# A nanobody on a Pedobacter helix-turn-helix protein

The surface covered by this nanobody combined helices and loops of an HTH cro/C1-type domain-containing protein from Pedobacter, and was largely polar. Mutations were assessed through computed models of the complex and the scoring of their interfaces, so no structure or outcome was measured.

Target sequence: MSKNKILTELSPEEIANAYVLPTSLTNDEQKSANQELASARSKRRNEMSDGKRLYNSLMLLKARLEDYVNSSIYKADFTFGYFLQEYLQLQNKKQKEFAKEINVNASVLNQYIHEHRVPNENIFIRFEIHSGEHIKAVDLLRLVDKEKEYQISHDLDLRKREAQNVSKKLEFAF

Starting nanobody: DVQLQESGGGLVQAGGSLRLSCAASGSISSFLVMGWWRQAPGKEREFVARIGPGKPPKLADSVKGRFTISIDSAENTLALQMNRLKPEDTAVYYCFARGLGSYWGQGTQVTVSS

Predicted starting complex, target first:
């Protein structure tokens, strides 16, 4: 005489919620079902915990970027490469993997990271989209612009060279 | 119109040392960053080391503990001290500098024999 096994429940929680509760399972089948459910619950909890850590780390990085670009302070270490490396590290992601995800040559991405090359708006927009619009392209632009502003204001050799191209200085008689 | 010129390359036995230098037209303190990249035959150019004002030196993992990057202010040069050289360090080594523009040197050959 076979019984409908579709009515057996696998967990105490399913048993409490179900309106049908004869179990036709043996003790071994019930133990196996309970262990599978416990394992699935533990896996789900760990994945949610990892997701919350990722989100919190991303929000801390976002805040660090925003605070810096809104300040009047220049920090030589707060480069595009620094923030990109921090962004990859919080995801445990490799440079080559990220380069593929945003359709950038891996060599070019490596040059952004190691400060040989400065990216433009295309890269800033791809970074924003990749981050789920949490890291803003305009803040990445401001980040790069702080470096440029600093260079214009503090590069005395450049200033000397360009002075050779200026033949007249505006004068005022007061 | 920044010009960069490398020197100090050559042939050395494995385990040996070389010191590369890079001279710049103009003050090297005017750059945000200077450093070294290298290119082995049949491979892409790869990062070796960089340094800059207010930045700690950074080296690629493959050369950490063996290479040292520094600025010689008296000679206005960037240097790369390469110790315990291995055959896989064989490459053309390029000096680079970045400020408002980006610049490469012409490269210097380093060959490490087994």
């Amino acid at each position: 005489m076979s019984k409908n096994k579709i009515l057996t429940e696998l967990s105490p929680e399913e048993i409490a919620n179900a309106y049908v509760l004869p179990t036709s399972l043996t003790n071994d089948e019930q133990k196996s079902a309970n262990q599978e459910l416990a394992s699935a619950r533990s896996k789900r909890r760990n994945e949610m915990s990892d997701g919350k850590r990722l989100y919190n780390s991303l929000m801390l990085l976002k805040a660090r970027l925003e605070d810096y670009v809104n300040s009047s302070i220049y920090k030589a270490d707060f480069t595009f490469g620094y923030f990109l490396q921090e962004y990859l590290q919080l995801q445990n992601k490799k440079q080559k993997e990220f380069a593929k995800e945003i359709n950038v040559n891996a060599s070019v991405l490596n040059q952004y990271i190691h400060e040989h090359r400065v990216p433009n708006e295309n890269i800033f927009i791809r970074f924003e989209i990749h981050s789920g619009e949490h890291i803003k392209a305009v803040d990445l632009l401001r980040l790069v612009d702080k470096e440029k502003e600093y260079q214009i204001s503090h590069d005395l050799d450049l200033r000397k060279r360009e002075a050779q191209n200026v033949s007249k200085k505006l004068e005022f008689a007061f | 119109d920044v010009q960069l010129q490398e020197s100090g390359g050559g042939l050395v036995q494995a385990g040996g040392s070389l010191r590369l230098s890079c001279a710049a037209s103009g003050s090297i303190s005017s750059f945000l960053v200077m450093g070294w990249w290298r290119q082995a035959p049949g491979k892409e150019r790869e990062f070796v080391a960089r340094i800059g004002p207010g930045k700690p030196p950074k080296l690629a993992d493959s050369v950490k503990g063996r290479f040292t990057i520094s600025i010689d202010s008296a000679e206005n040069t960037l240097a790369l001290q390469m110790n315990r050289l291995k055959p896989e360090d064989t490459a053309v080594y390029y000096c680079f500098a970045r400020g408002l523009g980006s610049y490469w040197g012409q490269g210097t050959q380093v060959t490490v024999s087994s």

On the target, a helix bearing N110, Q111 and H114 led into a loop with E115 and H116. The site also took in a loop around A76 and a stretch from E147 to D157. Numbering runs sequentially along each chain, without an antibody scheme. Mutated positions always belong to the nanobody, and each mutant was built on and compared with the reference, the best design up to that point.

## The H116 loop and its neighbors

F to R at position 96, with S to N at position 102, was predicted to be strongly deleterious. In the reference, these CDR3 residues converged on target H116: F96 lay against it and S102 hydrogen-bonded to its backbone. The mutant could not be placed reliably on the target, and neither mutation could be blamed alone.

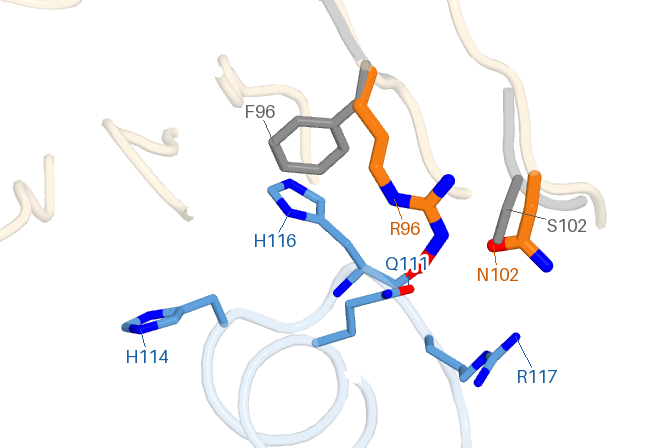
F to R at position 96 and S to N at position 102 near target H116 and R117, with old side chains gray, new ones orange and target residues blue. Each close-up shows one of several predicted models, with close polar atoms joined by dashes; the discussion ignores those that don't recur across predictions.

The mutant combining S to Q at position 30 and F to H at position 96 was inferior by the score. In CDR1, S30 had hydrogen-bonded to target D157 and, through its backbone, to Q151, whereas the longer glutamine only grazed this region. H96 added a hydrogen bond to target H116, but nanobody K58 lost one to Q85. The losses may have outweighed the gain.

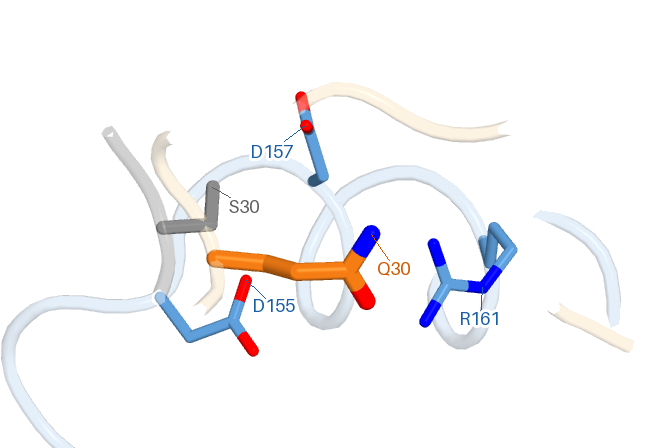
S to Q at position 30, with target D155, D157 and R161.

V to K at position 33 was strongly deleterious in the prediction. The valine had rested against target E115, and a lysine might seem a natural partner for that acid, yet no dependable complex emerged. The site may have suited only a short side chain.

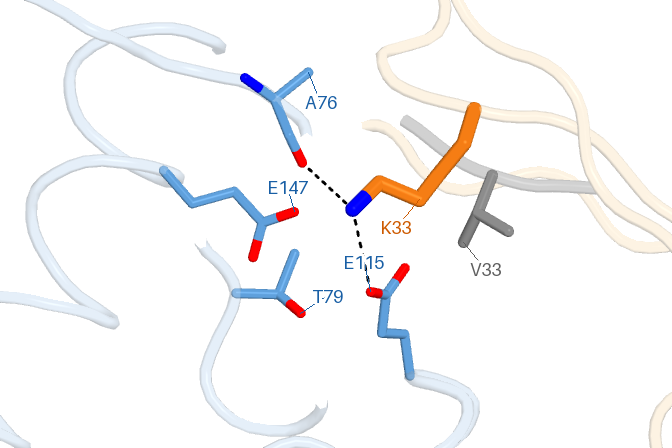
V to K at position 33, with target A76, T79, E115 and E147.

## The acidic surface facing CDR1

S to N at position 30, together with V to T at position 33, was predicted to be beneficial. N30 preserved the serine's hydrogen bonds and added one to target D155. T33, similar in shape to valine, stayed against target E115 and gave it a hydrogen bond through its hydroxyl. Both supplied donors to carboxylates, so either could have contributed. This mutant became the reference.

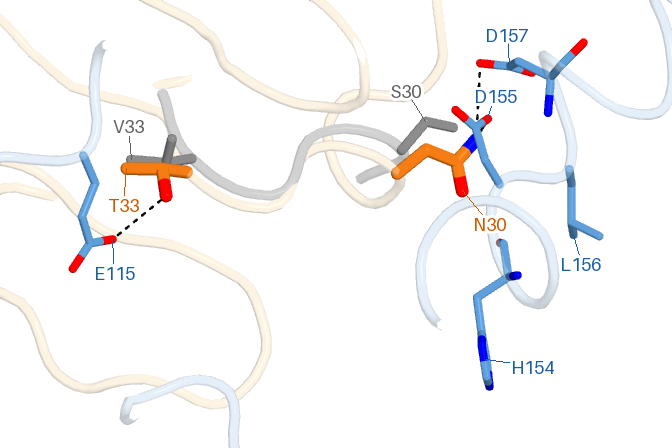
S to N at position 30 and V to T at position 33, with target E115, D155 and D157.

By the score, L to K at position 32 was far inferior. The leucine had nestled against target E147, Y150 and Q151, and with lysine the binding mode became uncertain. A nearby acid was apparently not enough to accommodate a long, charged side chain.

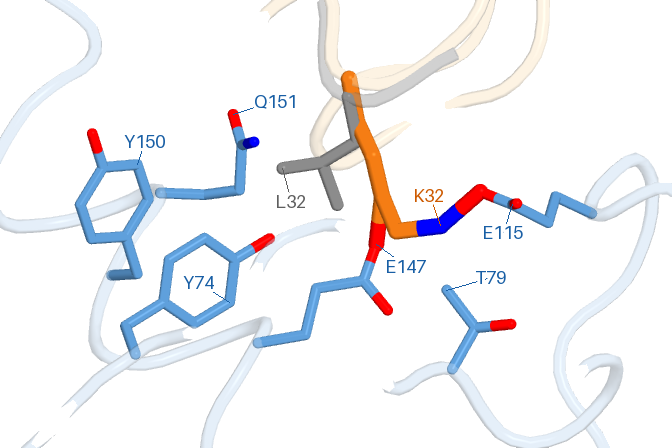
L to K at position 32, with target Y74, E147, Y150 and Q151.

A mutant with L to N at position 32, K to R at position 55 and F to T at position 96 was superior by the score. N32 traded the leucine's contacts with target Y150 and Q151 for hydrogen bonds to Y74 and E147. In CDR2, R55 retained the lysine's bond to the target A76 backbone and its salt bridge with E115, while adding a salt bridge with D77, as a broad guanidinium group can. The smaller T96 still touched target H116, now joined by nanobody W37, although T33 lost its hydrogen bond. All three mutations were carried forward, their separate effects unresolved.

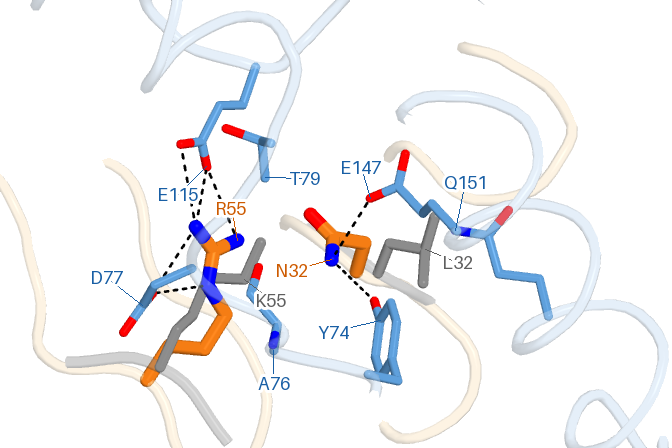
L to N at position 32 and K to R at position 55, with target Y74, A76, D77, E115 and E147.

N to G at position 32, paired with G to H at position 99, was predicted to be deleterious. H99 reached target Q151 and hydrogen-bonded to D155, where glycine had made little contact. However, the bonds from position 32 to target Y74 and E147 vanished, and nanobody T33 and L100 lost contact with E115 and K148, respectively. Removing the amide or crowding CDR3 could have been responsible.

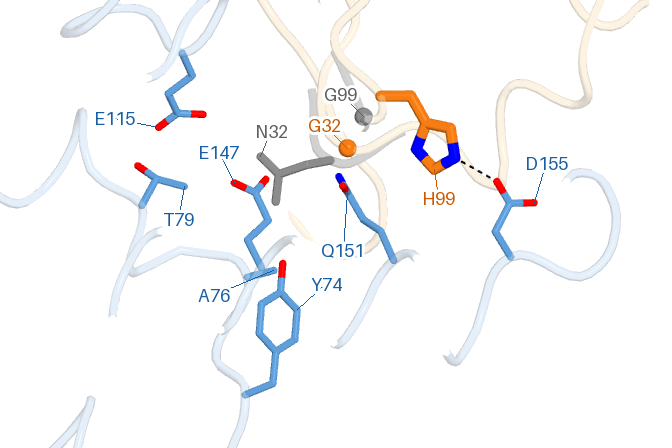
N to G at position 32 and G to H at position 99, with target Y74, E147, Q151 and D155.

## The margins of CDR2 and CDR3

Y to N at position 103 came out neutral in the prediction and was not retained. Both side chains merely brushed target H116, consistent with a peripheral role. Elsewhere, small gains and losses accompanied the change, including a restored bond from nanobody T33 to target E115.

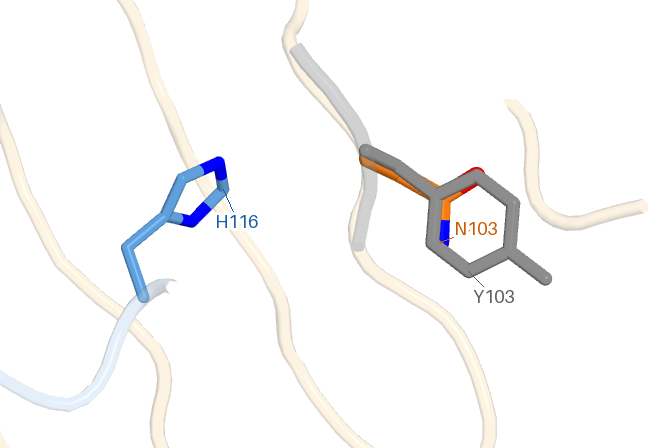
Y to N at position 103, with target H116.

P to S at position 56 was predicted to be beneficial and gave the next reference. Proline had only skimmed target D77, and serine made no lasting contact. Nanobody T33 regained its hydrogen bond to target E115 and R50 settled against that residue, while N32 lost its bond to E147. The neutral position 103 mutant had shown the same shifts, so contacts did not explain the gain. Freeing the CDR2 backbone from the proline ring was one possibility.

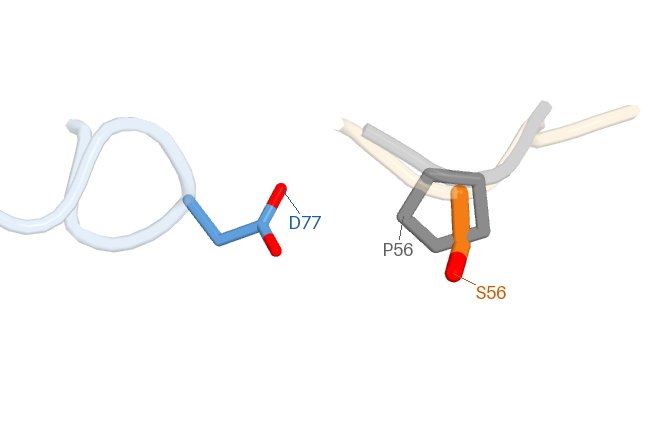
P to S at position 56, with target D77.

## CDR3 between H116 and D155

The combination of N to F at position 32, T to F at position 96 and G to R at position 99 was far inferior by the score. F32 touched target Y74 and E147 but could not hydrogen-bond to Y74, and F96 met H116 as threonine had. R99 formed a salt bridge with target D155 but also approached the like charge of R161. Nanobody R50 and R98 both lost close contact with target E115, suggesting that the added bulk disturbed the central fit.

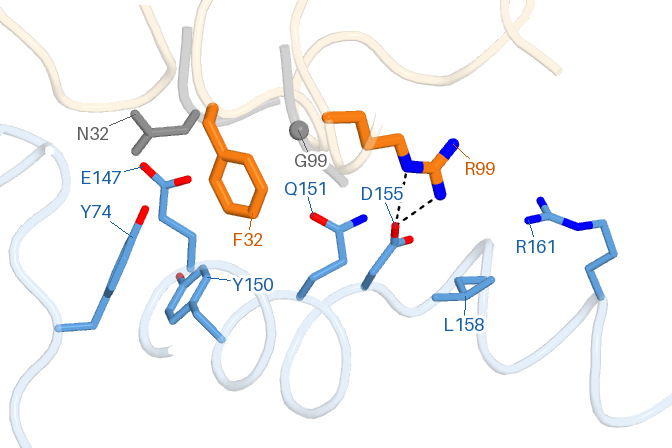
N to F at position 32 and G to R at position 99, with target Y74, E147, D155 and R161.

Prediction marked A to L at position 97, with R to L at position 98, as strongly deleterious. A97 had scarcely met the target, but R98 had lain along its loop from E115 to V118, hydrogen-bonding to the E115 backbone and forming a salt bridge with E147. Leucine could provide neither polar interaction, and no convincing complex was obtained. Extra bulk at position 97 may also have mattered.

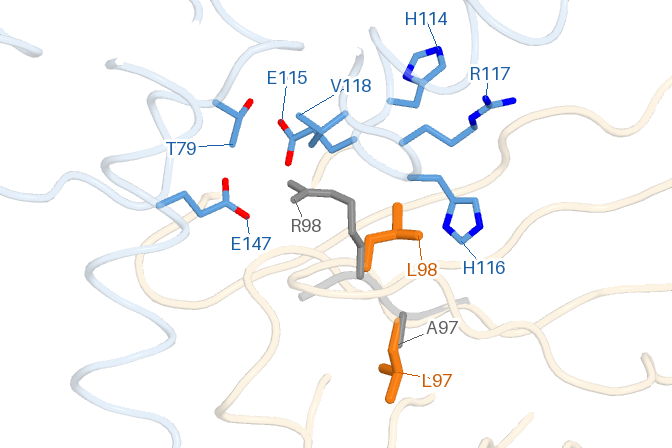
A to L at position 97 and R to L at position 98, laid onto the reference pose, with target E115, H116, V118 and E147.

## The aspartate edge and the central site

N to Y at position 30, with S to K at position 102, was predicted to be neutral. The tyrosine lay along target H154 to D157, replacing hydrogen bonds with broader contact. K102 gave up the serine's bond to the target H116 backbone and sat near the positive R117. Each change may have been tolerated, or their effects may have cancelled.

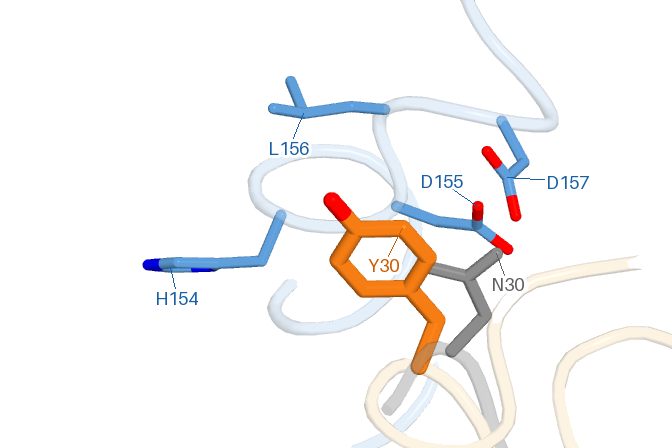
N to Y at position 30, with target H154, D155, L156 and D157.

Alone, N to K at position 30 was neither superior nor inferior by the score. A salt bridge with target D157 replaced the hydrogen bonds to D155 and D157, apparently an even exchange. The reference kept N30.

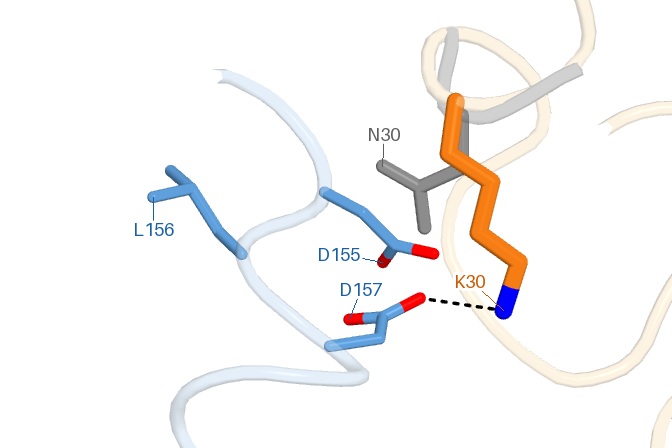
N to K at position 30, with target D155, L156 and D157.

R to K at position 98 and Y to H at position 103 were together neutral in the prediction. K98 retained only the contact with target H116, losing the arginine's hydrogen bond and salt bridge, while position 103 stayed marginal. The contacts did not account for this tolerance, but the arginine's network was evidently not indispensable.

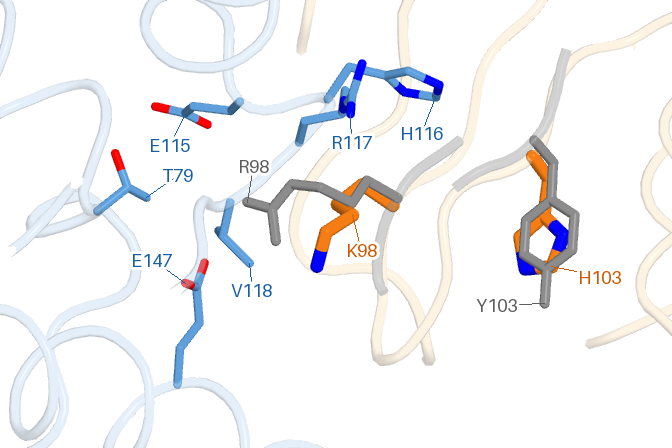
R to K at position 98 and Y to H at position 103, with target E115, H116, V118 and E147.

For L to W at position 100, the predicted effect was also neutral. Tryptophan kept the leucine's contacts with target K148 and Q151, extended to I152 and L158, and hydrogen-bonded to D155. Nanobody R55 meanwhile lost close contact with target D77. The wider footprint brought no net advantage, and L100 stayed.

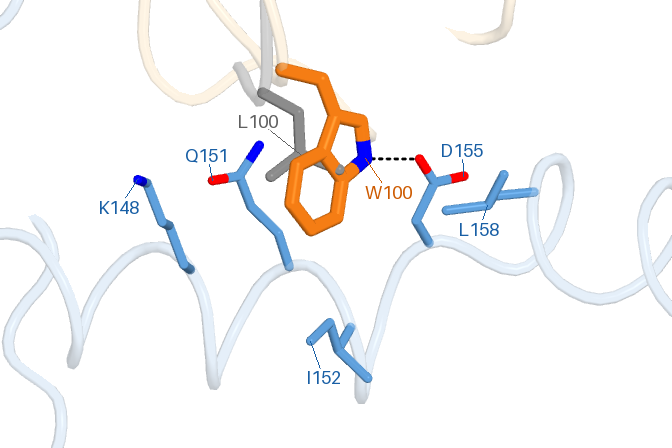
L to W at position 100, with target K148, Q151, I152, D155 and L158.

T to K at position 33 was far inferior by the score. Lysine replaced the threonine's hydrogen bond to target E115 with a salt bridge, but nanobody N30 lost its hold on target D155, and N32 its bond to Y74. Together with the earlier lysine mutant here, this suggested that a long side chain displaced CDR1.

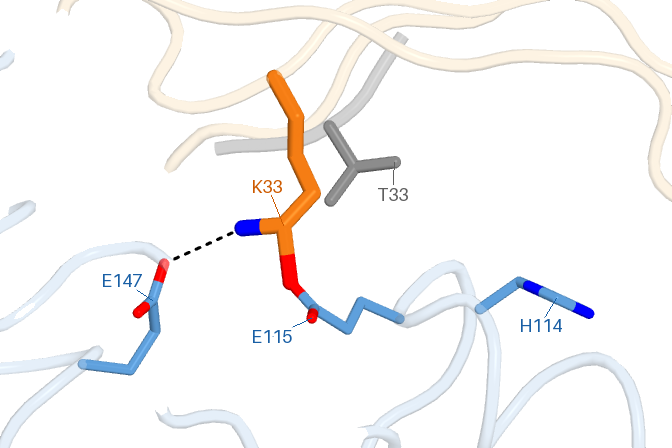
T to K at position 33, with target H114, E115 and E147.

## The assembled interface

The best design was the reference established by P to S at position 56, which also carried N30, N32, T33, R55 and T96. It was far superior to the starting nanobody by the score, and its interface was modelled with confidence.

Final nanobody: DVQLQESGGGLVQAGGSLRLSCAASGSISNFNTMGWWRQAPGKEREFVARIGPGRSPKLADSVKGRFTISIDSAENTLALQMNRLKPEDTAVYYCTARGLGSYWGQGTQVTVSS

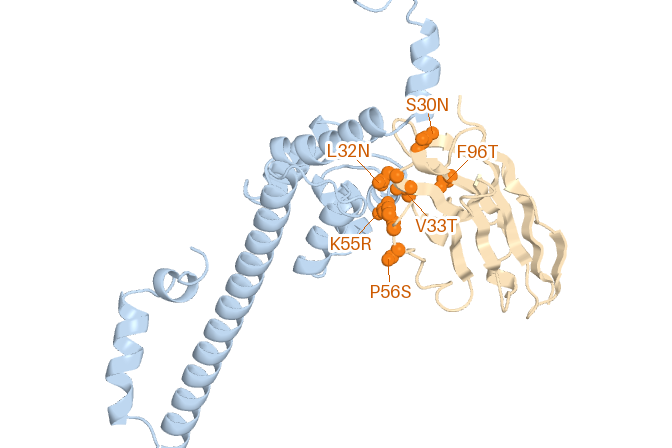
The whole final complex, with the target pale blue, the nanobody pale orange and the side chains that differ from the start as orange spheres.

The predictions favored compact hydrogen-bonding residues in CDR1: N30 at target D155 and D157, N32 at Y74, and T33 at E115. In CDR2, they favored positive R50 and R55 against target E115, with R55 also reaching D77, and serine over proline at position 56. Target H114 and H116 were enclosed by nanobody W37, F47, K58, T96, S102 and W104, although the framework residues, R50 and K58 were never varied. Position 98 appeared to suit a long, basic side chain, while positions 30, 100 and 103 allowed some latitude.

The clearest choice to avoid was lysine at position 32 or 33, despite the neighboring target acids. Replacing G99 with larger residues, R98 with leucine, or placing arginine at position 96 was also disfavored, though only in combinations. On this surface, added charge appeared useful only where it left the surrounding contacts intact.